Designing a minibinder against a fungal decarboxylase domain protein

The target is an oxo-4-hydroxy-4-carboxy-5-ureidoimidazoline decarboxylase domain-containing protein from Agaricomycetidae, and the sequence shown may be just one domain of it.

Target sequence: MPTNTSELWSSSVVQTLFARAPPAPLSPKAVWHQDLTAQINELPANVNIRAVLHLLNDDFNGCHELAQSQEGNPYSNHLHSIIHRREPDYWNSKYWIARFSHEHLPEIYSPGGTISQAKEEMEKFVDDVQTVEATGGGVADQEKKQWEEMTKLARILIDSDREL

Starting design, a helical minibinder of 76 residues: MTEEEFKRYLERSKPDLYDLFEELARERGKSEEEIEELFEEFLEYLVELAREIGFEEQKKRMQPKHIIEDIEKIIG

Predicted starting complex, target first:
């Protein structure tokens, strides 16, 4: 539970996205709630926050347009890697994993560990997703892990408001 | 999957595809100007192939082995 009193946490759009159940599918076929796209874009939030909220809404176009506007930004590149994993496009996800680093990666992927260990876990997660999508066993466990990943990143961005 | 959806997917993948394309094309001695022209031809080829075999099927073929084969057809 975040302790930040940001006005974004009071937003009904943000609350709706974080309360999503069941967790987002590994490879969505459509935007979760089409009406949220405009509402996310109207939020008084920086580009990274709006981009990750689109990702929580399965809105790859909305997420990508914002991420690409910040070429080279490590959080934008992180979002690119997640978009491609969810396409699915597993080799392309790993392409992006190799091309960014930021200080919050261990918090998400390797608590108490290093950025290098976090990136190893990111690539392993891509492989795990690929495996369960091919075999059909264990999808729900990977969807939960994905939701924890995406919501941790979203919390980090919201709580760091205007610093990134 | 629609053609528009496939084209949006390609748009999201452009930086990744370009990096791989450029690497292979430089190995074949292509100039920067040639690489940019051939890359546009490559993207058009992918859409055209998707029209022939199906957009969902072509998206499944977007794996390194097949991408490299398709690039090599374009660069010679």
């Amino acid at each position: 539970m975040p302790t930040n009193t940001s006005e974004l946490w009071s937003s009904s759009v943000v609350q709706t996205l974080f309360a999503r159940a069941p967790p987002a599918p590994l490879s969505p076929k459509a935007v979760w709630h089409q009406d949220l796209t405009a509402q996310i874009n109207e939020l008084p939030a920086n580009v990274n926050i709006r981009a990750v909220l689109h990702l929580l809404n399965d809105d790859f176009n909305g997420c990508h347009e914002l991420a690409q506007s910040q070429e080279g930004n490590p959080y934008s590149n992180h979002l690119h890697s997640i978009i491609h994993r969810r396409e699915p496009d597993y080799w392309n996800s790993k392409y992006w994993i190799a091309r960014f680093s930021h200080e919050h990666l261990p918090e998400i992927y390797s608590p108490g560990g290093t950025i290098s260990q976090a990136k190893e876990e990111m690539e392993k997660f891509v492989d795990d997703v690929q495996t369960v999508e091919a075999t059909g066993g264990g999808v729900a466990d990977q969807e939960k892990k994905q939701w924890e990943e995406m919501t941790k990143l979203a919390r980090i961005l919201i709580d760091s408001d205007r610093e990134l | 999957m629609t053609e528009e959806e496939f084209k949006r997917y390609l748009e999201r993948s452009k930086p990744d595809l370009y990096d791989l394309f450029e690497e292979l094309a430089r190995e074949r001695g292509k100039s920067e100007e040639e690489i940019e022209e051939l890359f546009e031809e490559f993207l058009e080829y992918l859409v055209e192939l998707a029209r022939e075999i199906g957009f969902e099927e072509q998206k499944k073929r977007m794996q390194p082995k097949h991408i490299i084969e398709d690039i090599e057809k374009i660069i010679g």

The site on the target is mostly helical. Its helices supply F60, N61, H64, I83, H84, E87, W91, N92, Y95, W96 and R99, while loops add K29, P88 and D89. All structures and outcomes here come from computation, and none has been measured in the laboratory. Every substitution is in the binder, and each variant is made from the best design so far and compared with it.

1. What happens with E11Y and R12H in the first helix, where E11 grazes target H64, and R12 lies against target F60 and H64, hydrogen-bonds to N61 and H84, and forms a salt bridge with E87? The variant greatly underperforms in silico and cannot be placed reliably on the target. Histidine, shorter than arginine and mostly neutral, probably cannot span the same partners, though the tyrosine may also contribute.

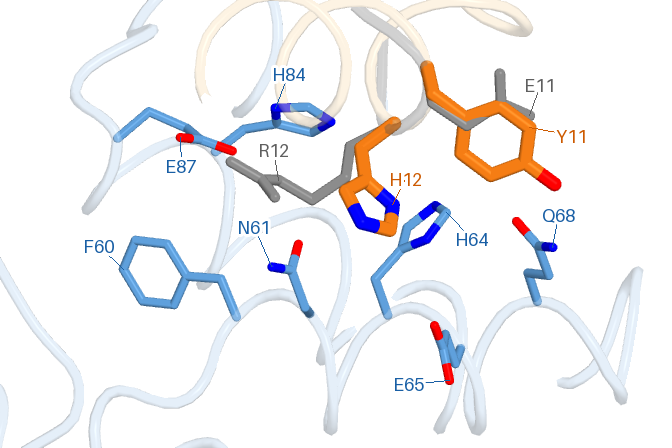
R12H and E11Y laid onto the earlier pose, with old side chains gray, new ones orange, and target residues including F60, N61, H64 and E87 blue. In every panel, a dashed line is a polar contact in that particular model; only those that persist from model to model count as bonds in the text.

2. How does R12F fare together with Y9T, which replaces a first-helix tyrosine that rests against target E87 and D89 and hydrogen-bonds to D89? The calculation strongly disfavors the pair, and no dependable binding mode emerges. Phenylalanine cannot form arginine's salt bridge and threonine lacks tyrosine's reach, so the target's acidic patch plausibly loses its partners.

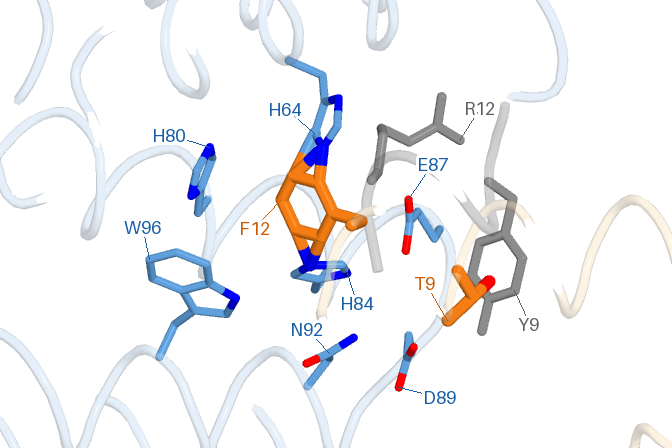
R12F and Y9T with target H64, H84, E87 and D89.

3. What comes of L20M and Q63L, given that L20 in the first helix has no lasting target contact and Q63, in a binder loop, only brushes target W91? They are predicted to destabilize the complex severely, leaving the binder's position uncertain. The original contacts do not explain this result.

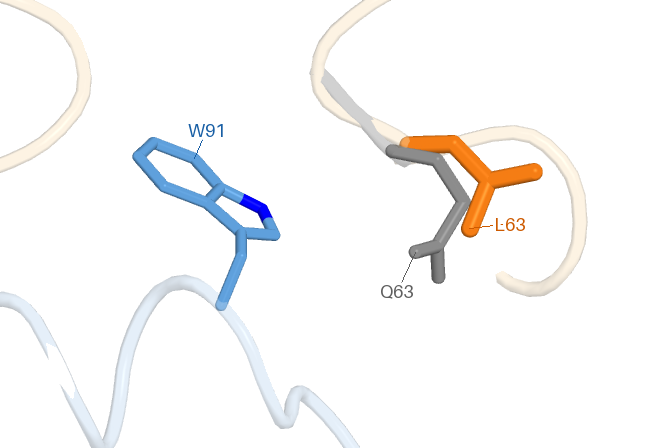
Q63L laid onto the earlier pose, beside target W91.

4. Binder residues L17, in the first helix, and Q63 both skim target W91, so what do L17F and Q63K do? This variant underperforms by a wide margin in silico, with no trustworthy placement. The larger ring might crowd its neighbors, but its effect cannot be separated from that of the added charge.

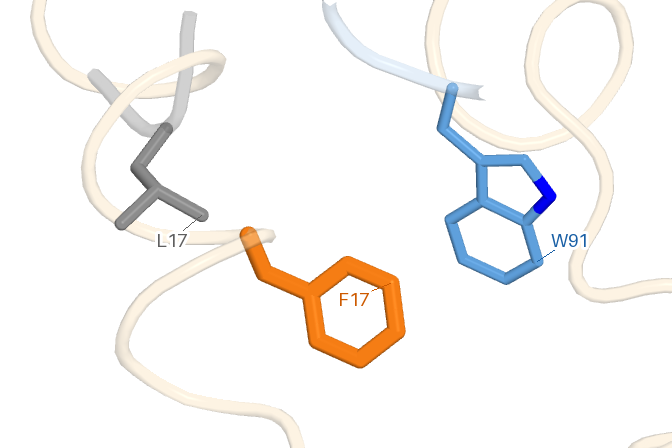
L17F beside target W91.

5. What if R12Y replaces the arginine that pairs with target E87, while S13R replaces the adjacent serine, which lightly touches target H84, D89 and N92? The combination is heavily disfavored by the calculation, and its interface is unresolved. An arginine one position along points about a hundred degrees around the helix, so it probably cannot inherit the old one's role.

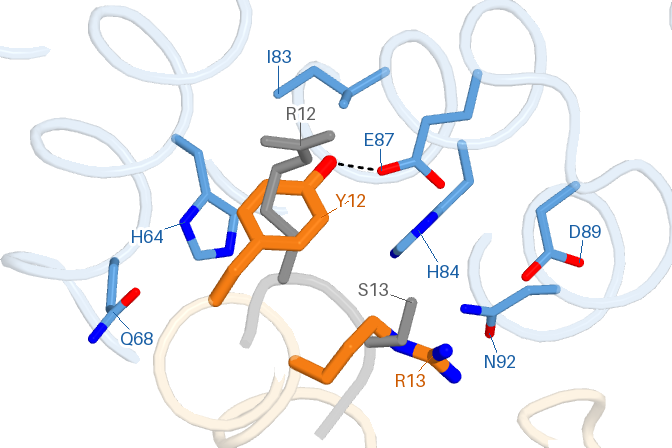
R12Y and S13R with target H64, H84, E87, D89 and N92.

6. How does the complex respond to R12V and K59L, when binder R12 and K59, in the third helix, each form a salt bridge with target E87, and K59 also hydrogen-bonds to its backbone? A large destabilization is predicted, and no clear docking remains. Hydrocarbon side chains offer a carboxylate neither charge nor hydrogen bonds, a possible cause, although the two positions need not matter equally.

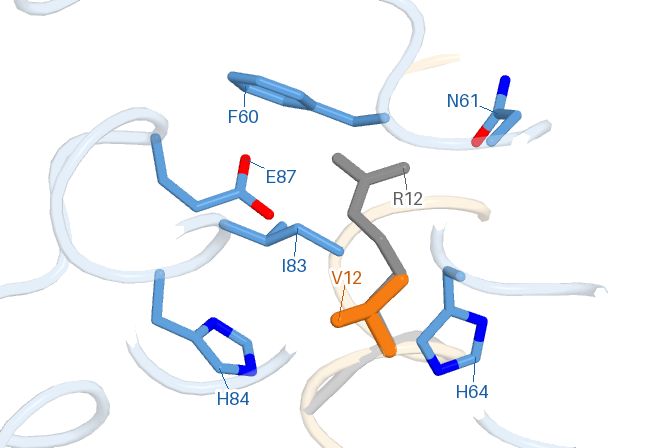
R12V laid onto the earlier pose, among target F60, N61, H64, H84 and E87.

7. What is the effect of R8Q and S13T in the first helix, where R8 leans on target N61 and S13 sits at the edge of target H84, D89 and N92? In silico the variant underperforms badly, and its orientation is unsettled. Both positions stay polar, so the lost charge or threonine's extra methyl group may be responsible.

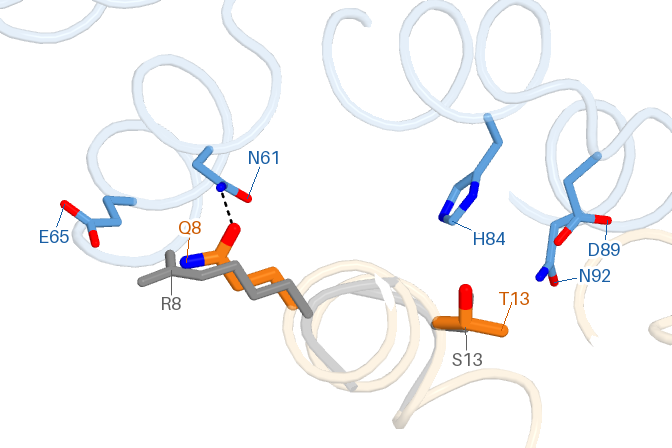
S13T and R8Q with target N61, E65, H84, D89 and N92.

8. And if R8Q, beside target N61, is combined with K59H, at the lysine bridging to target E87? The calculation strongly disfavors this pairing and yields no reliable contacts. R8Q is shared with the previous variant, which casts suspicion on it, but neither variant tests it alone.

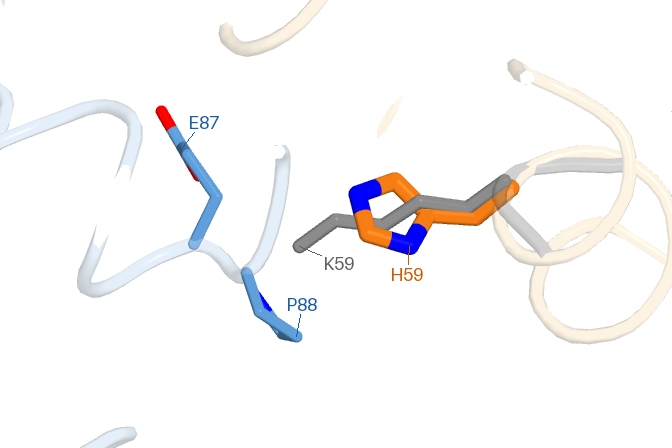
K59H laid onto the earlier pose, beside target E87 and P88.

9. What follows from L17M and M62I, where L17 grazes target W91 and M62, in a binder loop, makes a backbone hydrogen bond to it? The pair is predicted to destabilize the complex greatly, and the binder finds no definite seat. Isoleucine branches close to the backbone and could distort the loop that makes this bond, though L17M may share the blame.

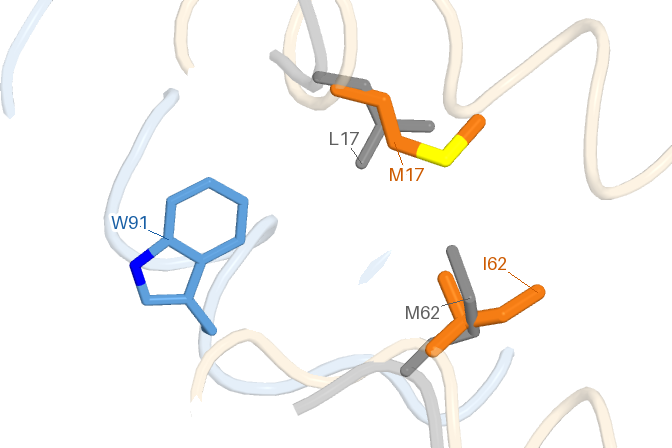
M62I and L17M around target W91.

10. How do S13N and K59N compare with the serine near target H84, D89 and N92 and the lysine bonded to target E87? The variant underperforms in silico, less drastically than the earlier ones, and again lacks a reliable placement. Asparagine may be too bulky at position 13 or too short at 59. The starting design remains the best design so far.

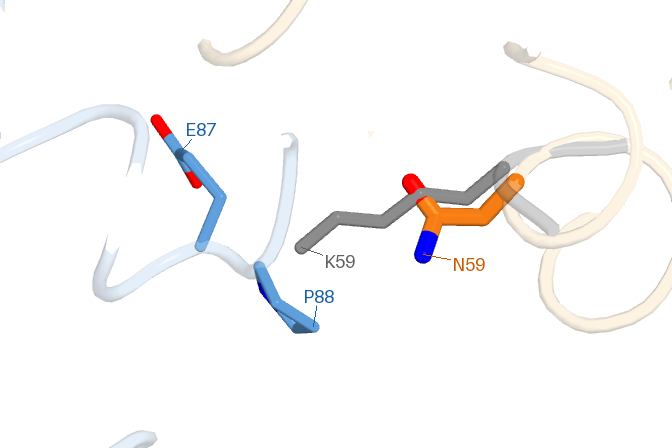
K59N laid onto the earlier pose, beside target E87 and P88.

11. What do Y9A and R12M bring, replacing the tyrosine bonded to target D89 and the arginine that spans target F60, H64 and E87? They are sharply disfavored by the calculation, with no credible arrangement of the two chains. Methionine is long but uncharged, and alanine has neither ring nor hydroxyl, so lost contacts with the acidic patch are again a likely cause.

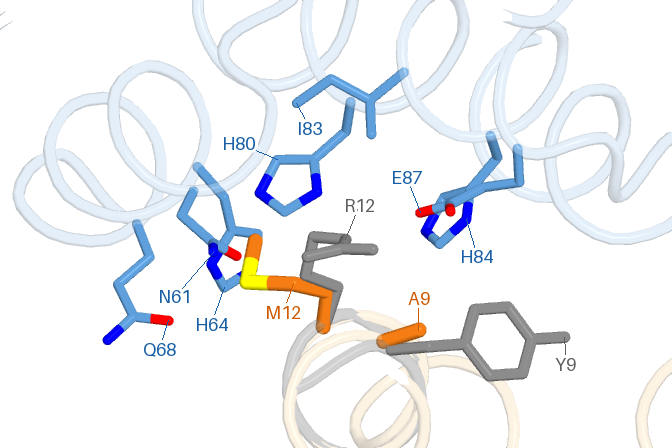
R12M and Y9A laid onto the earlier pose, with target N61, H64, H84 and E87.

12. Binder Q63 brushes target W91 and binder P64, in the fourth helix, sits against it, so how do Q63N and P64W fare? Severe destabilization of the complex is predicted, and the new contacts cannot be read. Proline is compact and suits the start of a helix, whereas tryptophan may overfill the space, although the asparagine's part is unknown.

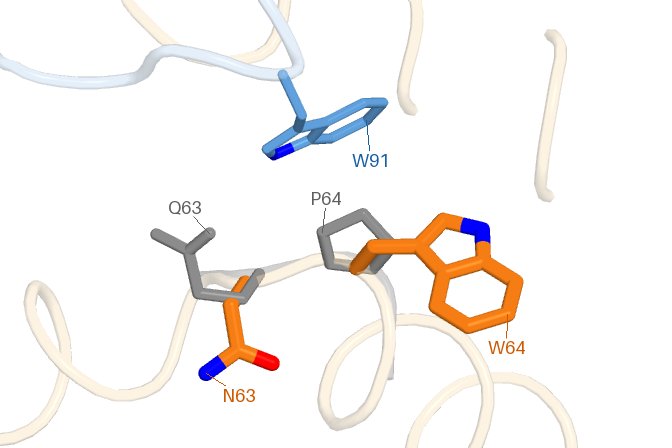
P64W and Q63N laid onto the earlier pose, beside target W91.

13. What about D16T and Q63T, where D16 in the first helix hydrogen-bonds to target N92 and W96 and contacts Y95, and Q63 skims target W91? This variant far outperforms the starting design in silico and becomes the best design so far, so both substitutions carry forward. Binder T16 keeps those contacts and adds one with target W91, while binder T63 has no persistent contact. The salt bridge from binder E56 to target K29 disappears. Threonine plausibly suits these aromatic surroundings because it can hydrogen-bond without burying a charge and offers a methyl group, but the gain belongs to the pair.

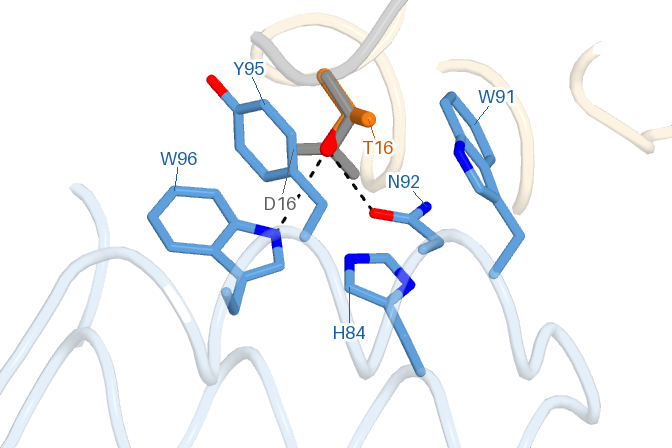
D16T among target H84, W91, N92, Y95 and W96.

14. On this background, what do K59H and K65D do, given that K59 touches target P88 and holds E87 by a salt bridge and a hydrogen bond, while K65 in the fourth helix has no regular target partner? They are predicted to stabilize the complex, and both join the best design so far. Binder H59 simply rests against target E87, and binder D65 makes no lasting contact, so the contacts do not explain the gain. The lysine's salt bridge appears dispensable here. K59H also occurs in variant 8, suggesting that its companion substitution or the background makes the difference.

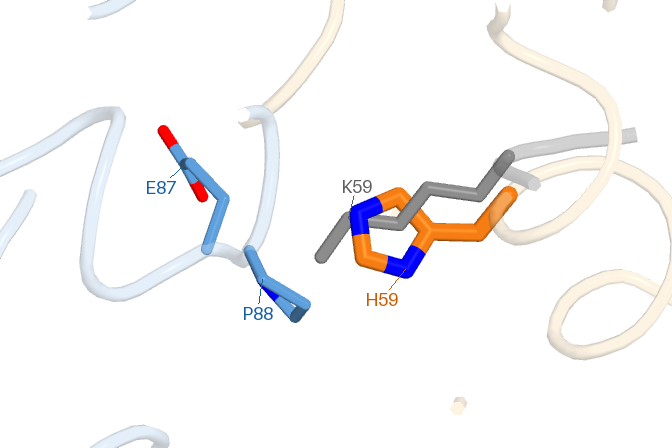
K59H beside target E87 and P88.

15. What results from E56Q and I67S, when E56 in the third helix now only grazes target K29 and I67 in the fourth lies against target W91? The calculation strongly disfavors the variant, which has no dependable docking and is not kept. Since variant 13 gains despite losing the E56 salt bridge, removing hydrophobic bulk beside the target tryptophan seems the likelier cause.

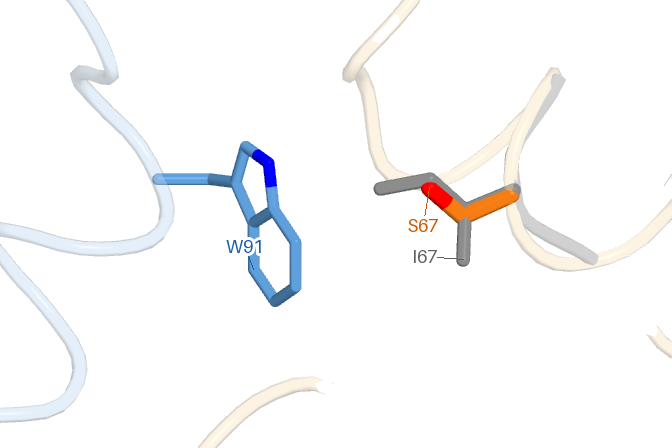
I67S laid onto the earlier pose, beside target W91.

16. How do M62L and I67T fare, replacing the loop methionine whose backbone bonds to target W91 and the isoleucine that contacts the same ring? The variant greatly underperforms the best design so far in silico and is set aside. Binder T67 still meets W91, but binder L62 loses the hydrogen bond and only brushes target W91 and K94. Farther away, binder R12 loses contact with target F60. A change in the loop may shift the whole binder, though the more polar threonine could contribute.

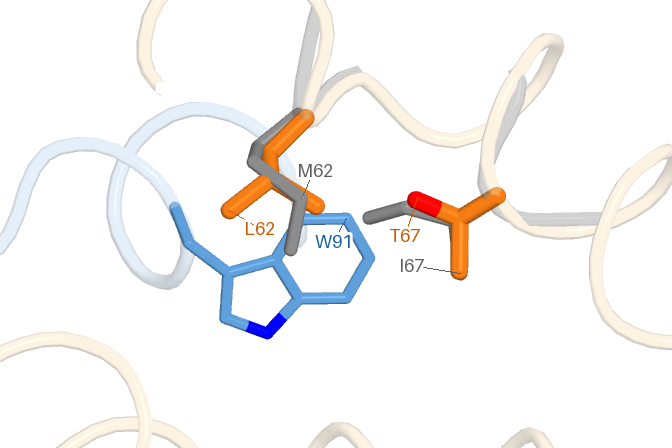
M62L and I67T beside target W91, with the old binder laid onto the new pose.

The best design overall is variant 14, which carries D16T, K59H, Q63T and K65D. It far outperforms the start in silico, and its interface is predicted with confidence.

Final sequence: MTEEEFKRYLERSKPTLYDLFEELARERGKSEEEIEELFEEFLEYLVELAREIGFEEQHKRMTPDHIIEDIEKIIG

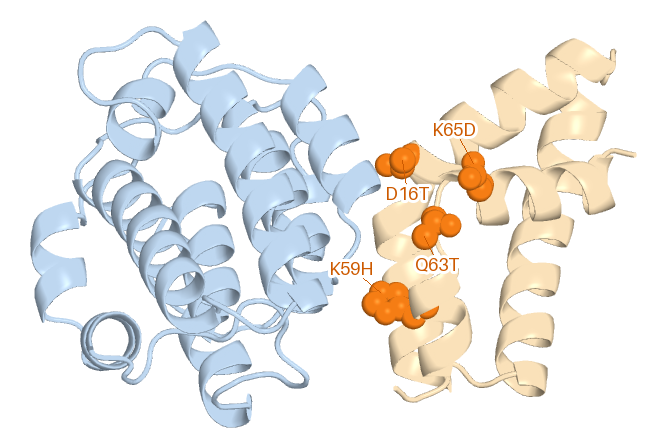
The whole final complex, with the target pale blue, the binder pale orange, and side chains that differ from the start as orange spheres.

The predictions favor a binder whose first helix carries most of the interface. Arginine at position 12 has the length and charge to reach target F60, N61, H64, H84 and E87. Tyrosine at 9 covers target E87 and hydrogen-bonds to D89, and arginine at 8 meets target N61. Toward the aromatic part of the site, small neutral polar residues are favored, with binder S13 and T16 both hydrogen-bonding to target N92. T16 also touches target W91 and Y95, though its bond to W96 is absent from the final model. Nearby, binder P15 rests on target W96 and binder D19 hydrogen-bonds to target Y95.

Around target W91, the predictions favor a nonpolar enclosure of binder L17, P64 and I67, with methionine at 62 supplying a backbone hydrogen bond. Histidine serves at binder position 59 without a salt bridge. The calculation disfavors every variant that replaces binder R8, Y9 or R12, enlarges S13, or alters that enclosure, even with similar side chains. Because all substitutions come in pairs, these preferences are inferences about single positions and are firmest for the combinations tried.